Biochemist: The target is a YdhG-like domain-containing protein from Microbacteriaceae: MPKFDNFTDFYASLAPEQLEHITSLVEWVSTNYPELEPVIAWNQPMFKSGTKYILGFMPTKKHTNLLTVTDTAVTELMPQLTHYKHGTRSIQLPFDWSIDPELFAQVISLRMKEEGLS

The starting nanobody, numbered sequentially along its chain, is: QVQLQESGGGLVQPGGSLRLSCAASGFTFVLFAMSWVRQAPGKGLEVVSDINQIGTSTYYADSVRGRFTISRDNAKNTLYLQMNSLKPEDTAVYYCAKLNYRRNGYEIGYRGPGTQVTVSS

Modelled complex:
């Protein structure tokens, strides 16, 4: 399995619709949350605040997973997630998903609070 | 702060070539799709060409397809436009633009000050 430590190589590994979707998500978070540092970690895009990972994105064949890193965000947001498929630490974002800024705001706020950064 | 600085414009005869460069700083270049746009005298902005984050998907306006080539070097944070077979109709100020994703697609988030290209005998 290829290992990626930079965005160029990671993006080059993706199928076209995976690339189109995940680049739009990474670009959006980077633009709207410039205080978060984008890196490749665990072979995927992650966003850090200091040494703490706040959220990330994992491409799959049929969707992009929004990664919440810990269980807290999904647990707290459960009542608002009725329109999403999700795991314990992930929320599935279909390739045709229109970005919902409130979802990102809630996940990031909860993760920042959990890490003692807010 | 986003900084985009175009260079490589000038006066060239019809049929000639120019290569435009755009040095980018103040943002993580690889994360963004980029564009060249131009404004001819007395006209609005026209999208000339777009390129995705790694250069695997490009767009060209019909008026330049086959003559212009967009490329990027992510290691150097630089966007390029190779312009061949230039015509007087290509005379314009050419702008490098950082694209931002918005709800209904991409839009220009920032553009540089531009470089003048004049095609005239």
């Amino acid at each position: 399995m290829p290992k990626f430590d930079n965005f160029t190589d990671f993006y080059a590994s993706l199928a076209p619709e995976q690339l189109e979707h995940i680049t739009s998500l990474v670009e959006w978070v980077s633009t709207n949350y410039p205080e978060l540092e984008p890196v490749i970690a665990w072979n995927q895009p992650m966003f850090k605040s200091g040494t703490k990972y706040i959220l990330g994105f994992m491409p799959t064949k049929k969707h992009t997973n929004l990664l919440t890193v810990t269980d807290t965000a999904v647990t707290e947001l459960m009542p608002q997630l009725t329109h999403y498929k999700h795991g314990t630490r992930s929320i599935q974002l279909p390739f045709d998903w229109s970005i919902d800024p409130e979802l990102f705001a809630q996940v990031i706020s909860l993760r920042m609070k959990e890490e003692g950064l807010s | 702060q986003v900084q985009l600085q175009e260079s490589g414009g000038g006066l060239v005869q019809p049929g000639g070539s120019l290569r435009l460069s755009c040095a980018a700083s103040g943002f993580t270049f690889v994360l963004f799709a980029m564009s060249w746009v131009r404004q001819a005298p007395g006209k609005g902005l026209e999208v000339v060409s777009d390129i995705n984050q790694i250069g695997t998907s490009t767009y060209y306006a019909d008026s330049v397809r086959g003559r212009f080539t967009i490329s990027r070097d992510n290691a150097k944070n630089t966007l390029y436009l190779q312009m061949n077979s230039l015509k007087p109709e290509d005379t314009a100020v050419y702008y490098c633009a950082k694209l931002n994703y918005r709800r209904n697609g991409y839009e220009i988030g920032y553009r540089g000050p531009g470089t003048q290209v004049t095609v005239s005998s």

Structural biologist: The structures and every change in binding are predictions, not measurements.

Biochemist: What does the first step, F32Y+A33Y in CDR1, do?

Structural biologist: It ranks about level with the start, so neither mutation is kept. Binder Tyr32 rests against target Glu27, as the phenylalanine does, and adds hydrogen bonds to target Ser30 and Thr31, to no apparent benefit. Neither alanine nor tyrosine at binder position 33 makes steady contact.

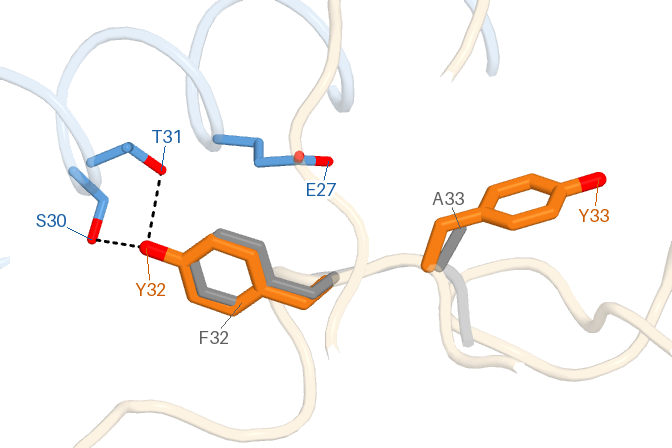
F32Y+A33Y, with old side chains in gray, new ones in orange, and target Glu27, Ser30 and Thr31 in blue. These views use one predicted model apiece and draw its polar contacts as dashes; the text goes by what most predictions agree on, which may be fewer bonds.

Biochemist: What about I54V in CDR2?

Structural biologist: Predicted affinity decreases. Binder Ile54 reaches target Tyr11 and Leu19, whereas valine, one carbon smaller, reaches only Tyr11. The lost hydrophobic contact is the likely cost, and isoleucine stays.

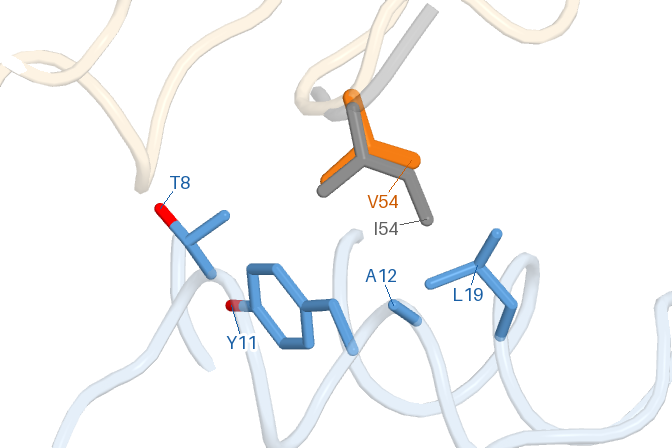
I54V beside target Thr8, Tyr11, Ala12 and Leu19.

Biochemist: And N100H in CDR3?

Structural biologist: The ranking hardly moves, so asparagine remains. Either side chain only grazes target Glu27 and Thr31. Binder Tyr101 loses contact with target Ile99 without evident penalty.

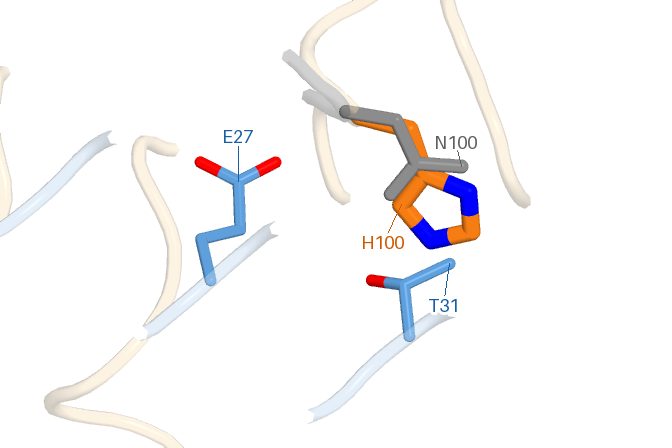
N100H near target Glu27 and Thr31.

Biochemist: How does A33R in CDR1 fare?

Structural biologist: It is predicted to improve binding and becomes the best design so far. Where alanine has no steady contact, binder Arg33 hydrogen-bonds through its backbone to target Glu27. Binder Gln53 and Tyr106 also gain hydrogen bonds to that glutamate, with Tyr106 settling against it, while binder Tyr101 loses its backbone bond there. A positive charge near the acidic side chain plausibly favors this rearranged network.

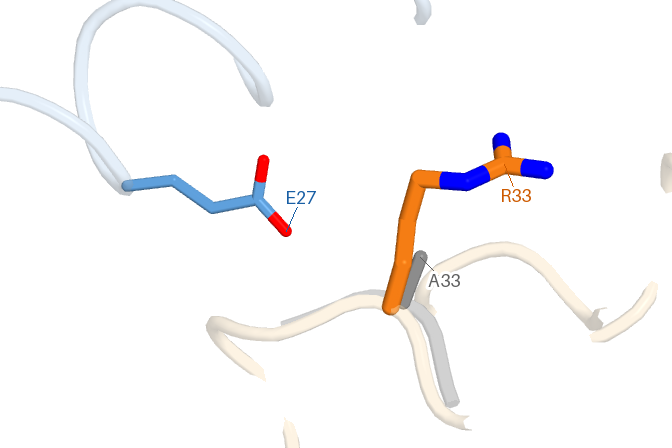
A33R with target Glu27.

Biochemist: With that carried forward, what does R102Y in CDR3 do?

Structural biologist: Predicted affinity is essentially unchanged, and arginine stays. Binder Arg102 hydrogen-bonds to target Asn32, while tyrosine finds no lasting partner, and binder Tyr106 lets go of target Glu27. In possible compensation, binder Tyr101 regains its backbone bond to Glu27 and binder Ile54 meets target Thr8.

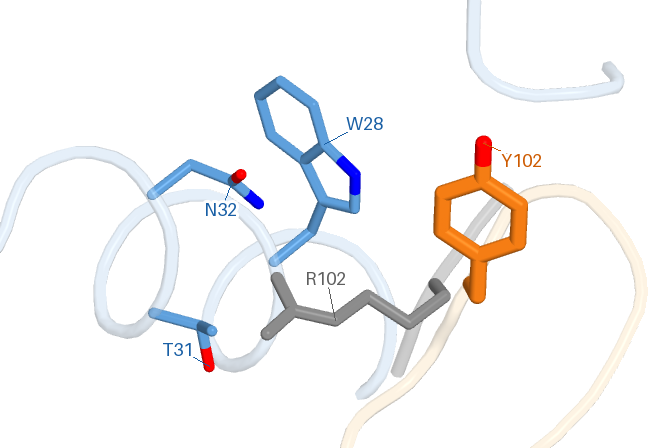
R102Y near target Trp28, Thr31 and Asn32.

Biochemist: What happens with V30T in CDR1?

Structural biologist: The modelled interaction gets weaker, so valine is retained. Both side chains lie against target Phe7 and Thr8, and binder Ile54 gains contact with Thr8, so the contacts alone don't explain it. Threonine's hydroxyl may be costly to strip of water beside an aromatic ring.

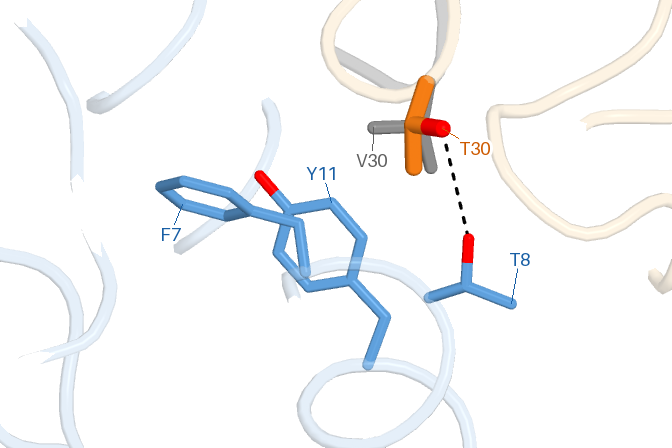
V30T beside target Phe7, Thr8 and Tyr11.

Biochemist: And next door, L31Q?

Structural biologist: It ranks far lower and is dropped. Binder Leu31 sits in a hydrophobic patch formed by target Phe7, Val26 and Pro38. Glutamine loses Val26, although it hydrogen-bonds to target Tyr11, which binder Val30 now touches too. Those gains probably cannot repay burying a polar amide there.

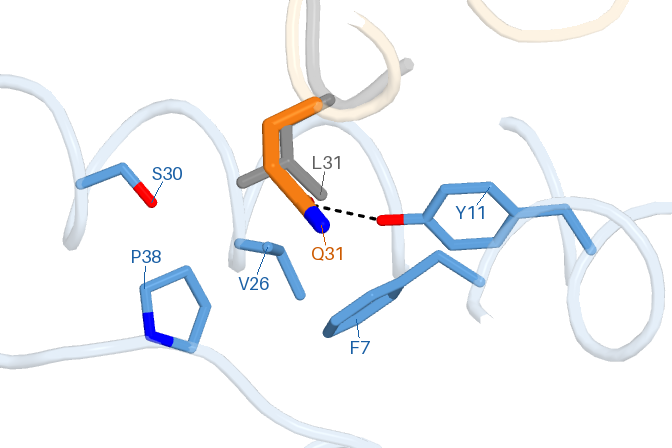
L31Q among target Phe7, Tyr11, Val26 and Pro38.

Biochemist: Returning to binder position 33, what about R33Y?

Structural biologist: That is predicted to destabilize the complex, so arginine stays. Tyrosine merely brushes target Glu27, without the backbone hydrogen bond, and binder Tyr106 no longer leans on that residue. A new hydrogen bond from binder Asn74 to target Thr8 apparently doesn't make up for it.

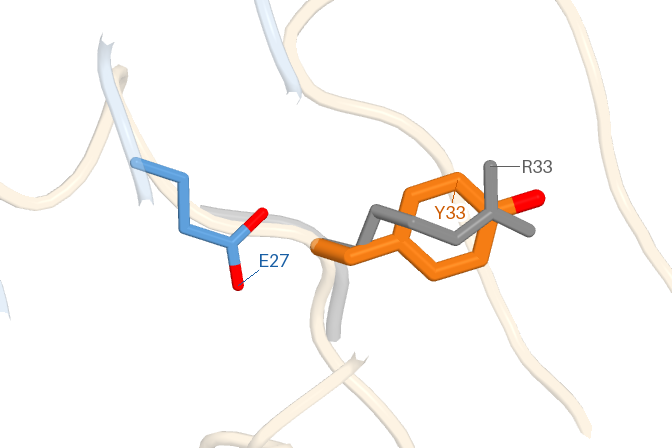
R33Y with target Glu27.

Biochemist: What comes of F32S+I54Y, spanning CDR1 and CDR2?

Structural biologist: Predicted affinity decreases sharply, and both are discarded. Beforehand, binder Phe32 touches target Glu27, and binder Ile54 touches target Tyr11, Ala12 and Leu19. Afterwards the nanobody cannot be placed reliably, so there are no new contacts to interpret, and neither mutation can be singled out.

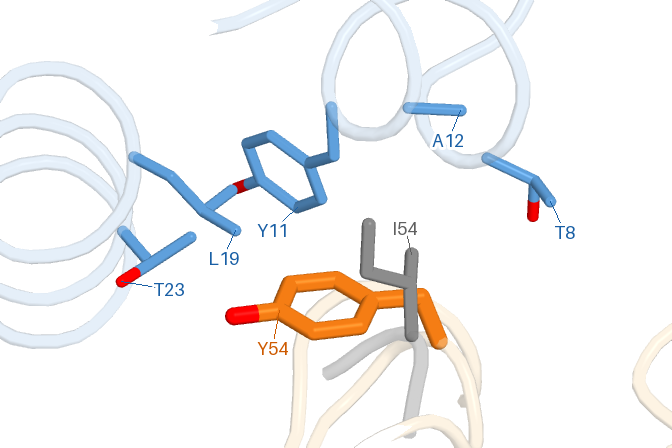
I54Y near target Tyr11, Ala12, Leu19 and Thr23.

Biochemist: How about L31F in CDR1?

Structural biologist: It ranks lower than the best design so far, so leucine remains. The ring keeps leucine's contacts with target Phe7, Val26 and Pro38 and adds Ser30. However, binder Arg33, Gln53 and Tyr106 lose their hydrogen bonds to target Glu27, while binder Tyr101 recovers its own. The extra bulk may disturb the neighboring polar network.

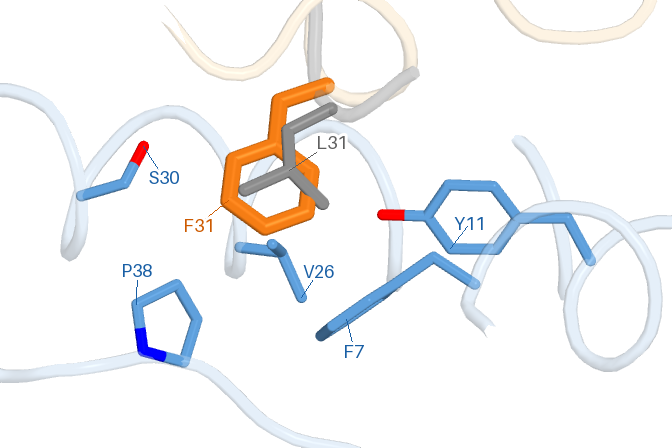
L31F among target Phe7, Val26, Ser30 and Pro38.

Biochemist: And L31V+Y101F, in CDR1 and CDR3?

Structural biologist: The modelled interaction gets stronger, making this the best design so far. Binder Val31 still reaches target Phe7, Val26 and Pro38, while binder Phe101 keeps target Ser24 but gives up Trp28 and Ile99. Binder Thr28 gains target Pro38, and target Thr8 trades contact with binder Val30 for contact with Ile54 and a hydrogen bond to Asn74. Binder Tyr106 stops resting against target Glu27. Smaller side chains may let the nanobody seat better, but the credit belongs to the pair.

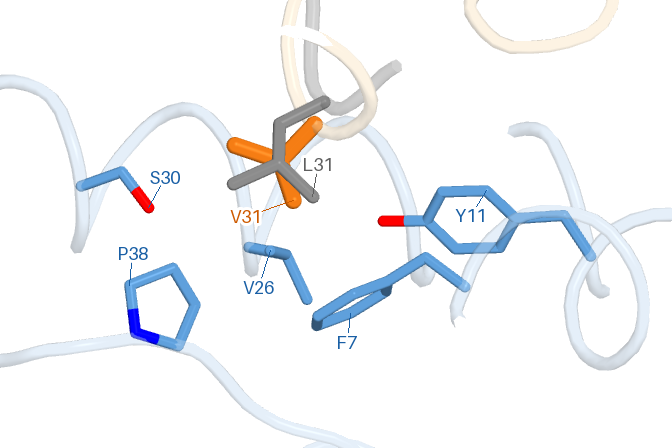
L31V among target Phe7, Val26 and Pro38.

Biochemist: From there, what does V31L+N100D do in the same loops?

Structural biologist: This step is predicted to impair binding and is not kept. Binder Leu31 touches the same target residues as valine, and binder Asp100, like asparagine, only skims target Thr31. Binder Thr28 loses target Pro38 and binder Phe32 loses target Ser30, though other contacts form, including a hydrogen bond from binder Asn104 to target Ser98. The larger leucine, the new negative charge or both could be responsible.

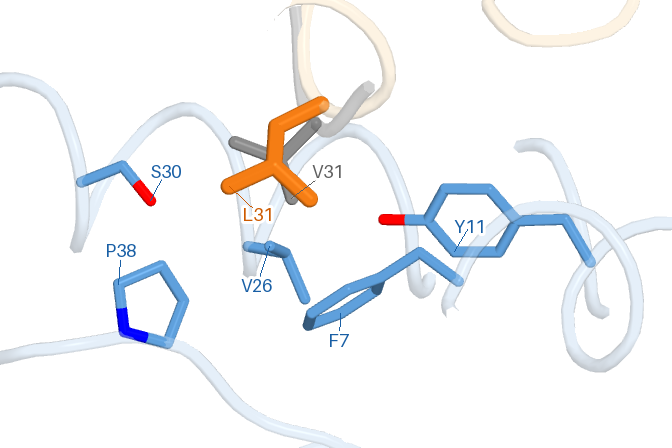
V31L among target Phe7, Val26, Ser30 and Pro38.

Biochemist: What about K98G, at the base of CDR3?

Structural biologist: It ranks about the same, and lysine stays. Binder Lys98 has only a glancing contact with target Thr31 and glycine has no steady one, so there seems little to lose.

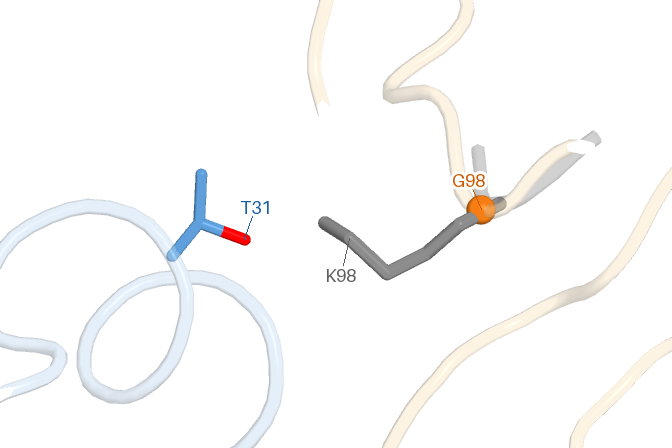
K98G near target Thr31.

Biochemist: And S57R in CDR2?

Structural biologist: Predicted affinity increases, and this becomes the best design so far. Serine has no stable contact, binder Arg57 just grazes target Glu20, and binder Ile54 loses target Ala12. Those contacts hardly explain the gain, though longer-range attraction between opposite charges might.

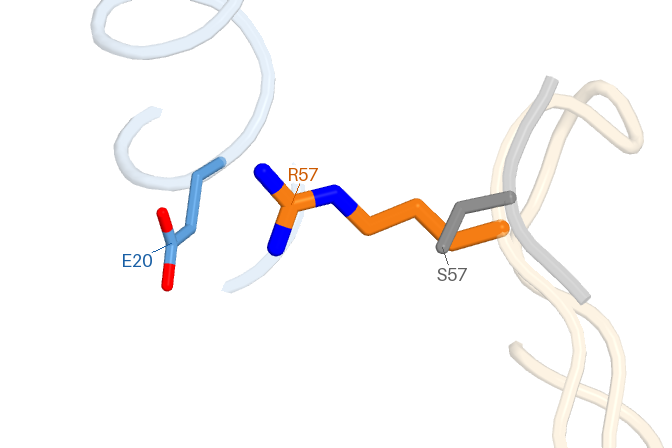
S57R near target Glu20.

Biochemist: How does F32N+Q53Y, in CDR1 and CDR2, turn out?

Structural biologist: The modelled interaction gets much weaker, so neither is kept. Binder Phe32 covers target Glu27, Ser30 and Thr31, whereas asparagine only hydrogen-bonds to Ser30. Binder Tyr53 retains glutamine's contacts with target Tyr11 and Thr23, but the nanobody shifts. Despite some new contacts, binder Ile54 leaves target Tyr11, and binder Arg33 loses the salt bridge it has by now with target Glu27. These losses probably matter, though either mutation could cause them.

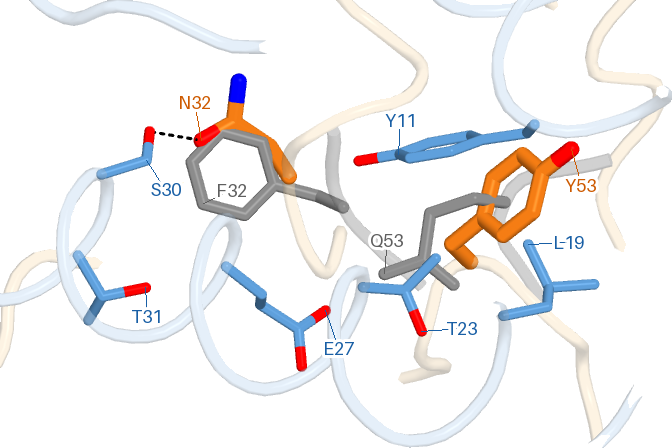
F32N+Q53Y beside target Tyr11, Thr23, Glu27, Ser30 and Thr31.

Biochemist: What does F32Y do by itself?

Structural biologist: Predicted binding holds about steady, so phenylalanine stays. Binder Tyr32 keeps target Glu27 and Ser30, loses Thr31, and hydrogen-bonds to the side chain and backbone of Ser30. Binder Gln53 also bonds to target Glu27. The extra bonds may do little more than replace bonds to water.

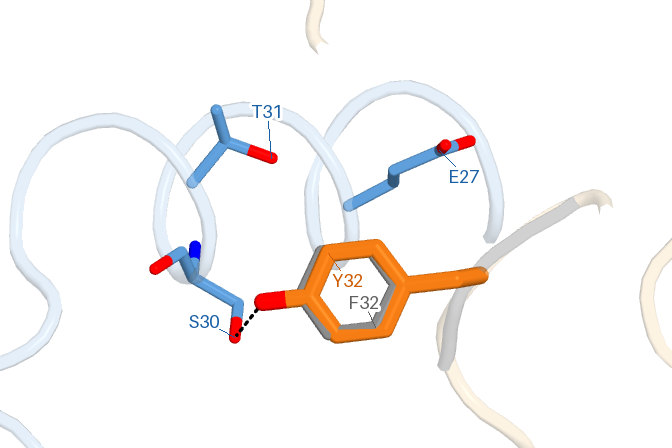
F32Y beside target Glu27, Ser30 and Thr31.

Biochemist: Which design is best overall?

Structural biologist: The one carrying L31V+A33R+S57R+Y101F ranks far higher than the start and has a confidently predicted interface: QVQLQESGGGLVQPGGSLRLSCAASGFTFVVFRMSWVRQAPGKGLEVVSDINQIGTRTYYADSVRGRFTISRDNAKNTLYLQMNSLKPEDTAVYYCAKLNFRRNGYEIGYRGPGTQVTVSS

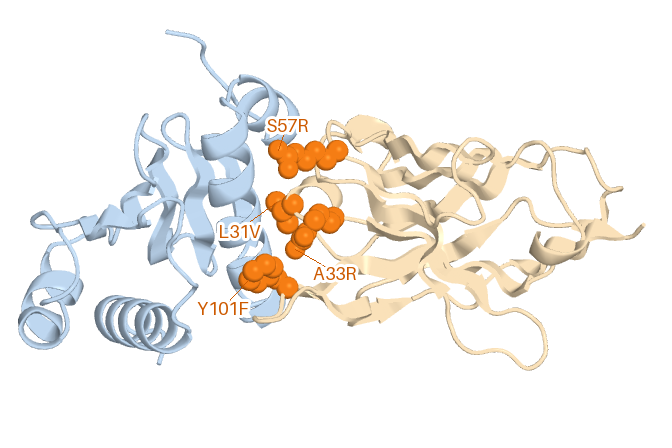
The whole final complex, with the target in pale blue, the binder in pale orange and the mutated side chains as orange spheres.

Biochemist: So what does this target want from a binder?

Structural biologist: The predictions favor an interface carried by CDR1 and CDR2. Its nonpolar part puts binder Val30 on target Phe7, a compact aliphatic residue at binder position 31 among target Phe7, Val26 and Pro38, and binder Ile54 across target Tyr11 and Leu19. Binder Gln53 lies on target Tyr11 and Thr23, binder Thr28 meets target Pro38, and the binder's framework Asn74 hydrogen-bonds to target Thr8.

Around target Glu27, they favor an aromatic ring at binder position 32 and arginine at 33, which supplies a backbone hydrogen bond and a salt bridge. Arginine is also preferred to serine at binder position 57, near target Glu20, while binder Phe101 has support only together with Val31.

In the binder, they disfavor polar replacements at 30 or 31, a bulky ring at 31, a shorter side chain at 54 and giving up Arg33. Added hydrogen bonds alone are no assurance of stronger predicted binding.